The target is a transposase from Alphaproteobacteria, a member of the enzyme family that moves DNA segments; the sequence shown may be only one domain. The binder is an antibody Fv, a heavy variable domain (H:) paired with a light one (L:). Every structure and outcome described here is computed: none of these proteins has been made or tested, and all effects on binding are predictions. Residues are numbered sequentially along each chain as shown, not by an antibody numbering scheme.

Target: MSTRAQIAIQLGPEEWAHVYVHFDGYPAHMLPALARWKPEDILSAREIRQVTPEALDCFSPPRDPRILSRPTREFAHLYMWIGCQWVHVVPQADAPGV

Starting design: VH: QVQLVQSGAEVKKPGSSVKVSCKVSGGSSLDGIMNWVRQAPGQGLEWMGRIIHKYGSTNYAQKFQGRVTITADESTSTAYMELSSLRSEDTAVYYCARRIRRSSGYIWGQGTMVTVSS VL: DIQMTQSPSSLSASVGDRVTITCQASQDISNSLNWYQHKPGKAPNLLISDASTLATGVPSRFSGSGSGTHFTFTISSLQPEDIATYYCQHGANVPHLTFGQGTKLEIK

Backbone model:
Amino acid sequence: MSTRAQIAIQLGPEEWAHVYVHFDGYPAHMLPALARWKPEDILSAREIRQVTPEALDCFSPPRDPRILSRPTREFAHLYMWIGCQWVHVVPQADAPGV
Amino acid sequence: QVQLVQSGAEVKKPGSSVKVSCKVSGGSSLDGIMNWVRQAPGQGLEWMGRIIHKYGSTNYAQKFQGRVTITADESTSTAYMELSSLRSEDTAVYYCARRIRRSSGYIWGQGTMVTVSS
Amino acid sequence: DIQMTQSPSSLSASVGDRVTITCQASQDISNSLNWYQHKPGKAPNLLISDASTLATGVPSRFSGSGSGTHFTFTISSLQPEDIATYYCQHGANVPHLTFGQGTKLEIK
Repeated sequence: MSTRAQIAIQLGPEEWAHVYVHFDGYPAHMLPALARWKPEDILSAREIRQVTPEALDCFSPPRDPRILSRPTREFAHLYMWIGCQWVHVVPQADAPGV
Repeated sequence: QVQLVQSGAEVKKPGSSVKVSCKVSGGSSLDGIMNWVRQAPGQGLEWMGRIIHKYGSTNYAQKFQGRVTITADESTSTAYMELSSLRSEDTAVYYCARRIRRSSGYIWGQGTMVTVSS
Repeated sequence: DIQMTQSPSSLSASVGDRVTITCQASQDISNSLNWYQHKPGKAPNLLISDASTLATGVPSRFSGSGSGTHFTFTISSLQPEDIATYYCQHGANVPHLTFGQGTKLEIK
């Protein structure tokens, strides 16, 4: 099943790496699998085909992640490391008239 | 089993600079995050900054912003920390530290004593 | 930023005693808490990672427990070579490493 996602990891102020995930990027798969990994592991992989509890199945050669000024959802799902846990980021509701 | 091997002790005069090296051995690259931490006599451990070499990213503690430069040389698997405009308060042991894969823990270099005196 | 508070600041105990040191985080950090032994002139030595995981080659008399904001480090039977300063540490990948103030352990 192909559901594309990214994992956003902060490198510094206004500097976020977005590591691509090609397969099974939906939360029911990703959150249990990501629990076995740390942010540095994801950064080292750079571009991922599938996250599993046993392995990061990576592209070879991997492409460099996109670097954006803030966490940005570009595919179906976005994940972040918050409070020492992986979190599925849900889009905020827009403020009226702003 | 990765090991971090640092350069030897240095004695410096106020106003000069020091550059400490940290060589990664037993592993193949500087892919991870390299941190620099120091400990002045009678003080706790103080984080100075870090580099993520593969991403060209550095971050420095505000206290050292403008005086510290952290770099890396991939061809020698060596990271460097340079501290300029040295003061007597910069007398400390300087450490490099690297995150362990799949862990919250760090491995550390043996430390480099830097003494700043007139 | 997350603050790490260790207790006690110093401790005297006899060989064979059970020693307990605590660490409190200002926010929930899950199990992302490490314990180090630091002797003068040596590198900090990782003892426990992820709150309770014993590092490779570390004697089984060392242990850790806890999650969230309250963490405990224990030496079940103090040995003469355990004289050191012990630190708890939390590290977010960004922005930085955070250390407790340390606990100096001495033998009576």

The starting design sits across a helix of the target (Arg36 to Leu43), a neighboring strand around Leu11, and nearby loops. In CDR-H2, H:Tyr55 rests among target Leu11, Ala17, Leu43, Pro65 and Ile67, while the side chain of H:Arg50 hydrogen-bonds to the backbone of Leu11. In CDR-H3, the side chain of H:Arg102 hydrogen-bonds to the backbone of Arg36 and Pro53 and lies against Trp37. The light chain adds a salt bridge from L:Asp50 to target Lys38, with L:Ser32 against Cys84 and L:Val94 against Gln10.

The first candidate carries H:R101K in CDR-H3. The original arginine only grazes target Trp37 and Asp41. The candidate scores above the starting design, and H:Lys101 is carried forward. Lysine makes the same light contacts and keeps the positive charge, so the contacts do not explain the gain.

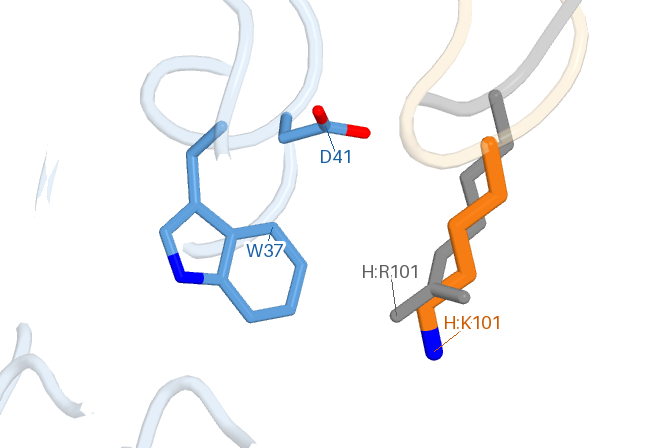
H:R101K, with the old side chain in gray, the new one in orange, and target Trp37 and Asp41 in blue. Each close-up shows one of several predicted models, with close polar atoms joined by dashes; a bond that most other predictions lack is treated as absent in the text.

Next comes H:I33V/Y55V. H:Ile33, in CDR-H1, rests on target Glu40. H:Tyr55 touches Leu11, Ala17, Leu43, Arg46, Pro65 and Ile67, and its side chain hydrogen-bonds to the backbone of Leu43. Predicted affinity is about level with the parent sequence, which stays as it was. H:Val33 still meets Glu40, but H:Val55 keeps only Pro65 and Ile67. The lost contacts would suggest a penalty, and the model's indifference to them is unexplained.

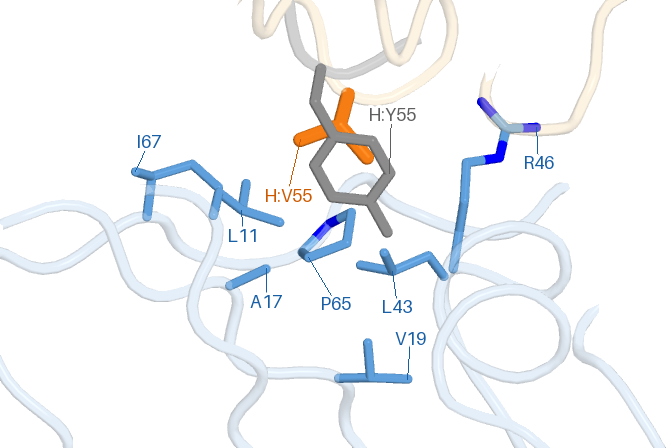
H:Y55V, shown with target Leu11, Ala17, Val19, Leu43, Arg46, Pro65 and Ile67.

L:P95R changes CDR-L3, where the proline lightly touches target Leu11. By the model, this candidate is about as likely to bind as the parent sequence, which is kept. L:Arg95 reaches Gln10 as well as Leu11, but only lightly. Nearby, L:Ile29 gains contact with Cys84, and L:Val94 with Pro39 and Leu43. These additions bring no clear predicted benefit.

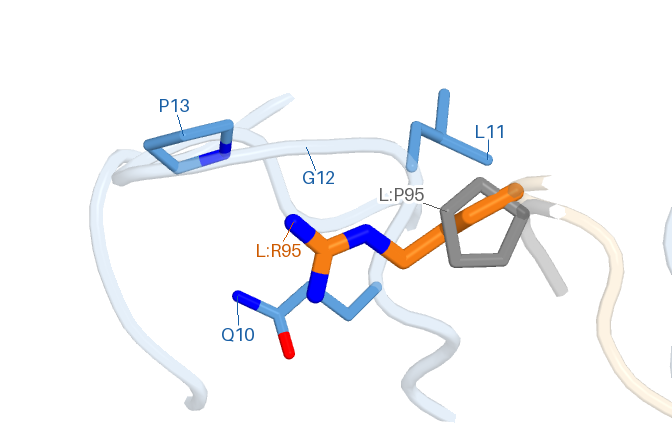
L:P95R, shown with target Gln10, Leu11, Gly12 and Pro13.

The next candidate, H:Y55R/R102E, puts a positive charge in the pocket that holds H:Tyr55 and a negative one where H:Arg102 bonds to the backbone of Arg36 and Pro53, lies on Trp37, and makes a hydrogen bond from its own backbone to Asp41. It scores far below the parent sequence, which remains in place. The model finds no reliable placement for it, so there are no new contacts to interpret. A charge among greasy residues and an acid close to Asp41 could both be unfavorable, but the pair cannot be separated.

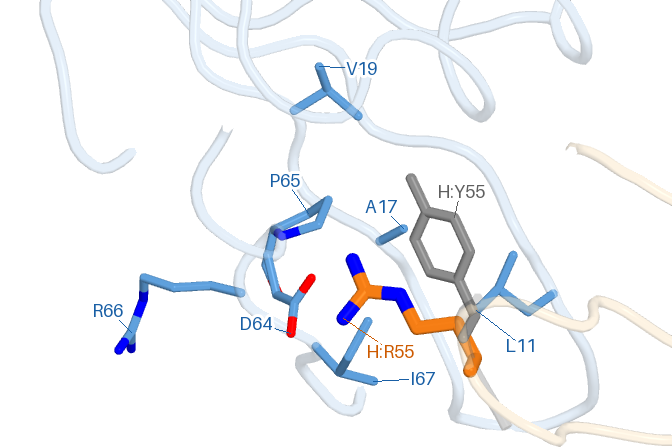
H:Y55R laid onto the earlier design's pose, with target Leu11, Ala17, Val19, Asp64, Pro65, Arg66 and Ile67.

H:I52F/K54Q alters two CDR-H2 positions. H:Ile52 makes slight contact with target Leu11 and Leu43; H:Lys54 lies against Arg46, positive beside positive. Predicted affinity is far higher than for the parent sequence, and both replacements are carried forward. H:Phe52 now sits firmly on Leu11 and Leu43, and the side chain of H:Gln54 hydrogen-bonds to the backbone of Ser44. A larger aromatic surface and relief from like charges are both plausible reasons, though their shares are unknown.

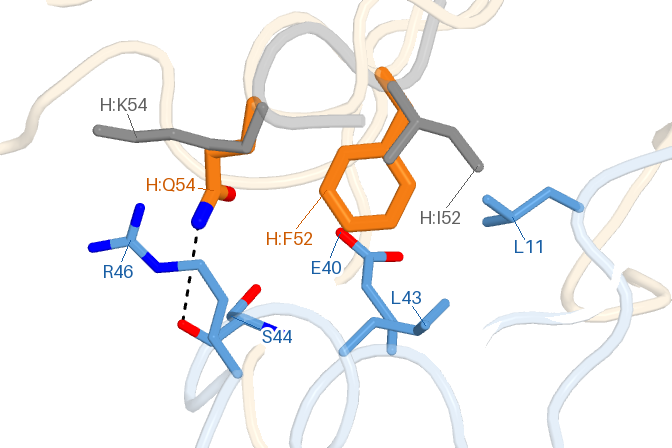
H:I52F and H:K54Q, shown with target Leu11, Glu40, Leu43, Ser44 and Arg46.

In CDR-L1, L:I29S/S30R replaces an isoleucine that brushes target Gly83 and Cys84, and a serine that sits against Cys84. The candidate is far less likely to bind, by the model, and the parent sequence stands. Again no dependable pose emerges. One possible reason is that a long, charged arginine suits this spot less well than a small serine, but the loss of the greasy L:Ile29 may matter too.

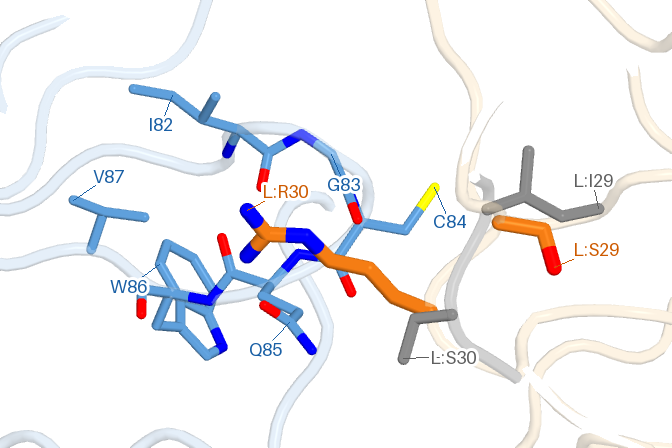
L:I29S and L:S30R laid onto the earlier design's pose, with target Ile82, Gly83, Cys84, Gln85, Trp86 and Val87.

H:S57V/L:I29L pairs a CDR-H2 replacement with one in CDR-L1. H:Ser57 lightly touches target Leu11 and Glu15; L:Ile29 lightly touches Gly83 and Cys84. The candidate scores below the parent sequence, which is retained. The direct contacts hardly change, except that L:Leu29 no longer reaches Gly83. Elsewhere, L:Val94 loses Gln10 and Leu11, and H:Arg102 comes close to the like-charged Arg36. These shifts may contribute, but neither replacement can be singled out.

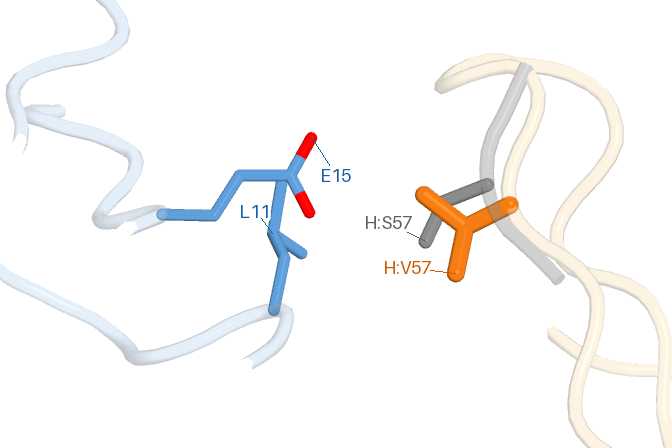
H:S57V, shown with target Leu11 and Glu15.

H:R102M/L:N93L revisits H:Arg102, with its hydrogen bonds to the backbone of target Arg36 and Pro53, its contact with Trp37, and its own backbone bond to Asp41. L:Asn93, in CDR-L3, rests on Pro39. The model sees no real difference in binding, so the parent sequence is unchanged. H:Met102 lies on Arg36 and Trp37 and keeps the backbone bond to Asp41, while L:Leu93 makes only light contacts. Methionine's long, greasy side chain may partly make up for the lost polar bonds.

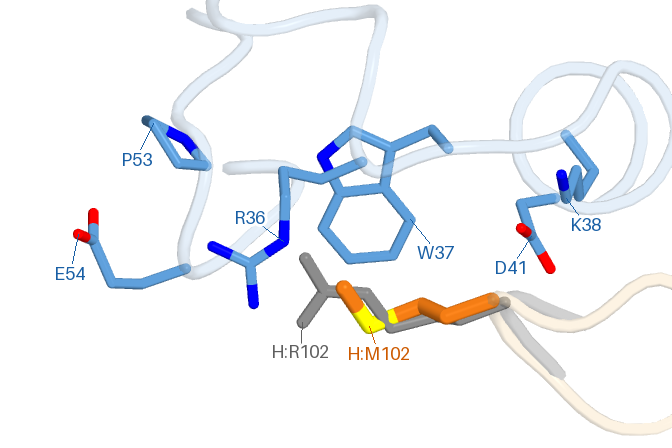
H:R102M, shown with target Arg36, Trp37, Lys38, Asp41, Pro53 and Glu54.

H:I33Q/R102F combines a polar side chain at H:33, where isoleucine rests on target Glu40 and its backbone bonds to the same residue, with an aromatic ring in place of H:Arg102 and its contacts to Arg36, Trp37, Asp41 and Pro53. Predicted affinity is far lower than for the parent sequence, which is kept. H:Gln33 retains both contacts with Glu40, but H:Phe102 keeps only Trp37, and the whole binder shifts. A rigid ring may be harder to fit here than a flexible methionine, though H:I33Q could share the blame.

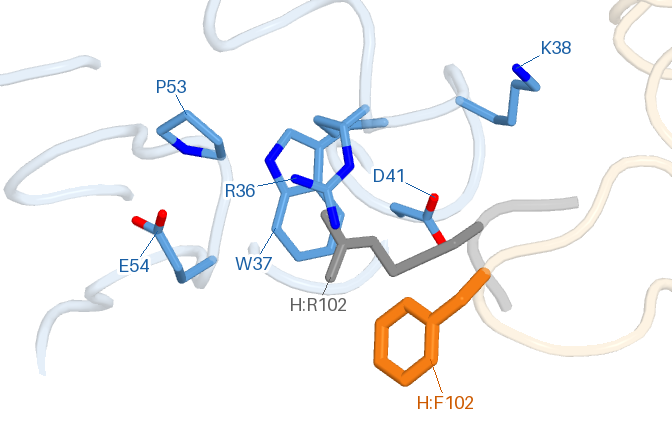
H:R102F, shown with target Arg36, Trp37, Lys38, Asp41, Pro53 and Glu54.

L:S32N enlarges a small CDR-L1 residue that sits against target Cys84. The candidate scores level with the parent sequence, which does not change. L:Asn32 hydrogen-bonds to Lys38, and the side chain of H:Arg102 gains a bond to the backbone of Glu54. In exchange, L:Ser30 loses Cys84, L:Asn93 loses Pro39 and L:Val94 loses Gln10. The gains and losses may roughly cancel.

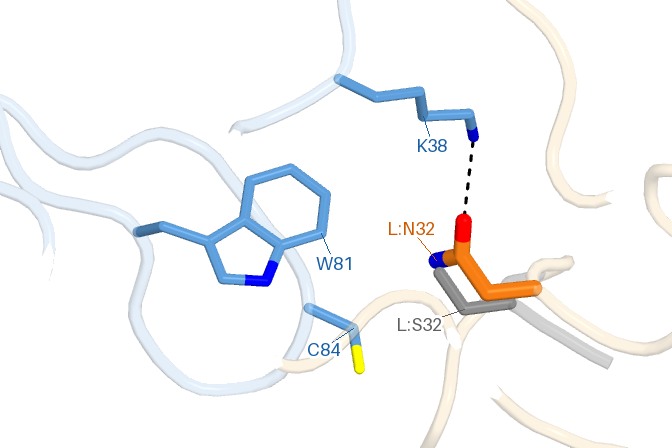
L:S32N, shown with target Lys38, Trp81 and Cys84.

H:G32H/Q54M changes CDR-H1 and CDR-H2. H:Gly32 grazes target Glu40 and Ser44, and the side chain of H:Gln54 hydrogen-bonds to the backbone of Ser44. By the model, this candidate is more likely to bind than the parent sequence, and both replacements are carried forward. H:Met54 lies along Arg46, whereas H:His32 has no lasting contact. H:Ser57 gains Leu11 and a hydrogen bond to Glu15, while the backbone bond from H:Ile33 to Glu40 disappears. Methionine's flexible, uncharged chain may suit the space beside Arg46, but the pair was not split.

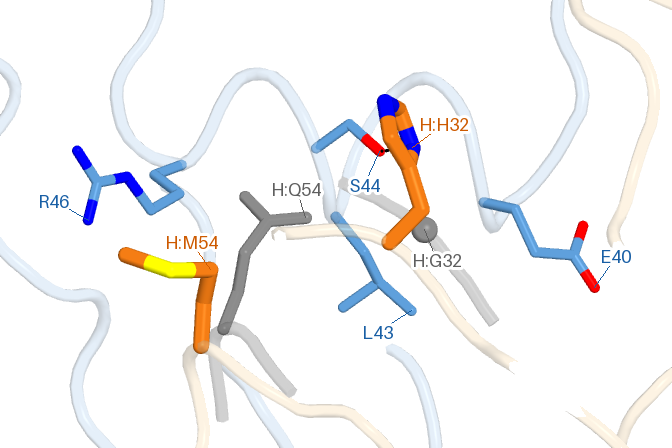
H:G32H and H:Q54M, shown with target Glu40, Leu43, Ser44 and Arg46.

L:P95R now appears on this newer background, where L:Pro95 has no steady contact with the target. It scores far below the parent sequence, which is retained. L:Arg95 lies against Gly12, but H:Phe52 loses Leu11 and L:Val94 loses Gln10. The bulky arginine may disturb the greasy contacts around it, a cost not seen on the earlier background, where H:52 was still isoleucine.

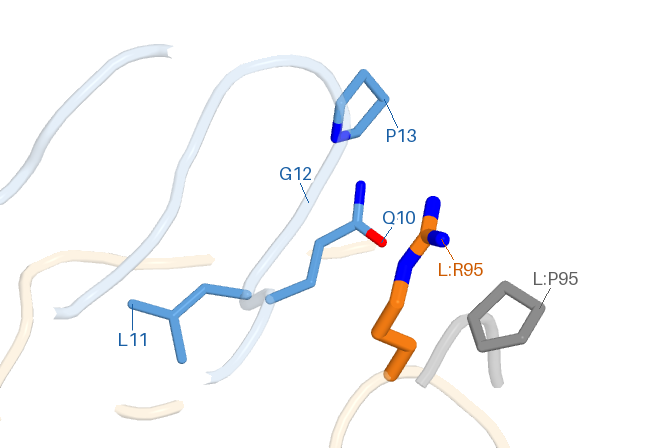
L:P95R on the newer background, shown with target Gln10, Leu11, Gly12 and Pro13.

H:R102D tests an acid by itself at the position where arginine bonds to the backbone of target Arg36 and Pro53, covers Trp37, and bonds through its own backbone to Asp41. Predicted affinity falls far below that of the parent sequence, which stays. No trustworthy pose results. A negative charge near Asp41 and Glu54 is probably repelled, and this time no second replacement clouds the result.

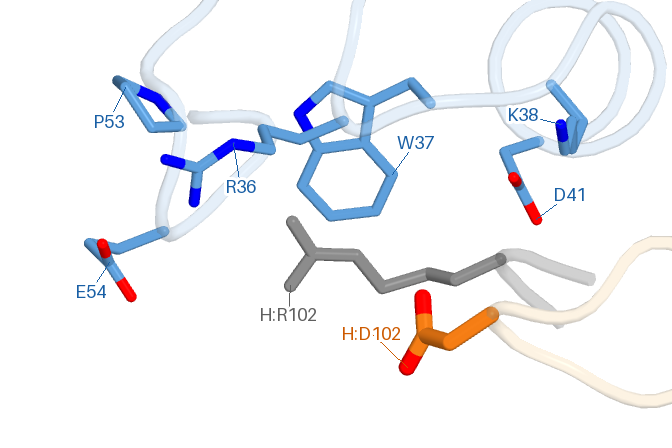
H:R102D laid onto the earlier design's pose, with target Arg36, Trp37, Lys38, Asp41, Pro53 and Glu54.

H:M54Q/K101R returns two positions to side chains seen earlier. H:Met54 lies along target Arg46, and H:Lys101 lightly touches Asp41. The candidate is far less likely to bind, by the model, so the parent sequence holds. The binder shifts: H:Gln54 now meets Gln10 and Leu11, and H:Arg101 brushes Asp64. Losing the methionine contact may loosen the original placement, but the contacts do not show which replacement matters more.

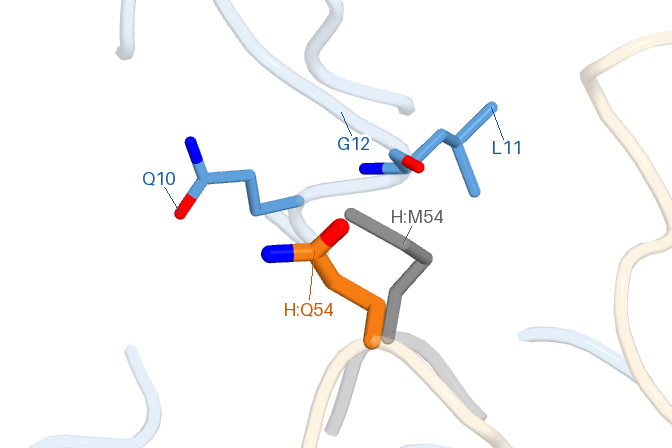
H:M54Q, with the old binder laid onto the new pose, shown with target Gln10, Leu11 and Gly12.

H:K101R/R102L changes neighboring CDR-H3 residues: a lysine that grazes target Asp41, and the arginine that bonds to the backbone of Arg36 and Pro53, lies on Trp37, and bonds to Asp41 through its own backbone. It scores far below the parent sequence, which is left intact. H:Arg101 still grazes Asp41, but H:Leu102 keeps only Trp37. Leucine is shorter than arginine or methionine and cannot form the side-chain hydrogen bonds, which may explain part of the drop.

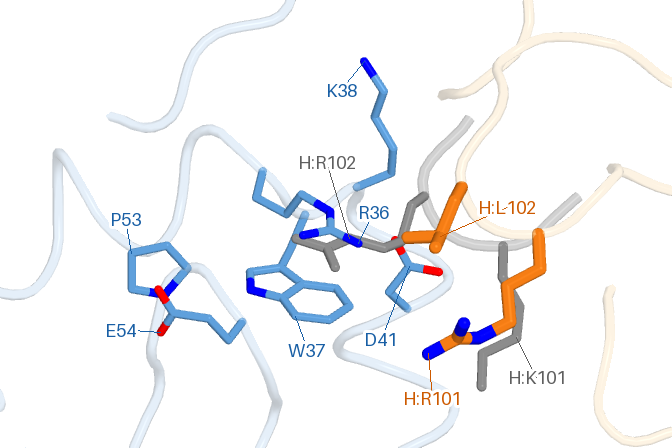
H:K101R and H:R102L, shown with target Arg36, Trp37, Lys38, Asp41, Pro53 and Glu54.

The overall best is therefore the parent sequence that carries H:G32H/I52F/K54M/R101K relative to the start. Its predicted affinity is far higher than that of the starting design.

Final design: VH: QVQLVQSGAEVKKPGSSVKVSCKVSGGSSLDHIMNWVRQAPGQGLEWMGRIFHMYGSTNYAQKFQGRVTITADESTSTAYMELSSLRSEDTAVYYCARRIKRSSGYIWGQGTMVTVSS VL: DIQMTQSPSSLSASVGDRVTITCQASQDISNSLNWYQHKPGKAPNLLISDASTLATGVPSRFSGSGSGTHFTFTISSLQPEDIATYYCQHGANVPHLTFGQGTKLEIK

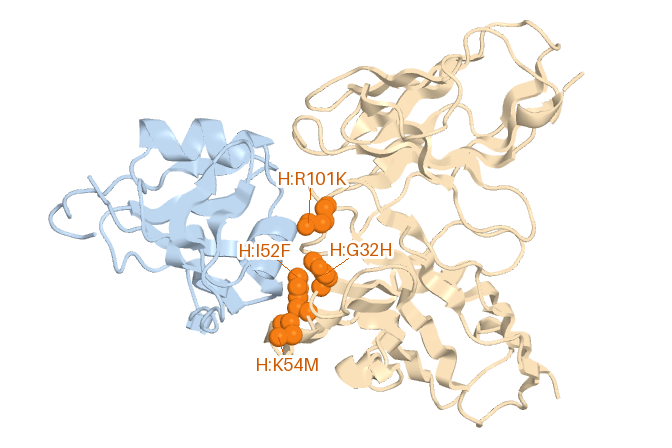
The whole final complex, with the target in pale blue, the binder in pale orange, and the side chains that differ from the start as orange spheres.

For this target, the predictions favor a greasy CDR-H2 set against Leu11 and Leu43. A large aromatic at H:52 looks valuable, though it was tested only together with H:K54Q. At H:54, an uncharged side chain seems preferable to lysine beside Arg46; methionine is in the best design, but its own effect was never isolated. H:Tyr55 makes the broadest contact, yet valine did about as well in a pair, so tyrosine is favored by its contacts rather than proven essential.

At H:102, the clearest advice is to avoid an acid. Arginine is the safe choice and methionine a possible substitute, while phenylalanine and leucine fared badly in pairs. Lysine at H:101 is favored over arginine for reasons the contacts do not reveal. Untested but well placed in the final model are H:Arg50, bonding to the backbone of Leu11; H:Arg99, forming salt bridges with Glu40 and Asp41; and L:Asp50, forming one with Lys38. These charges match their partners and are worth keeping.

In the light chain, small polar residues suit L:32 near Cys84, and the original L:Ile29 and L:Ser30 are the cautious choice. Proline is safer than arginine at L:95 once H:52 and H:54 have been rebuilt: a replacement that is neutral on one background can be costly on another.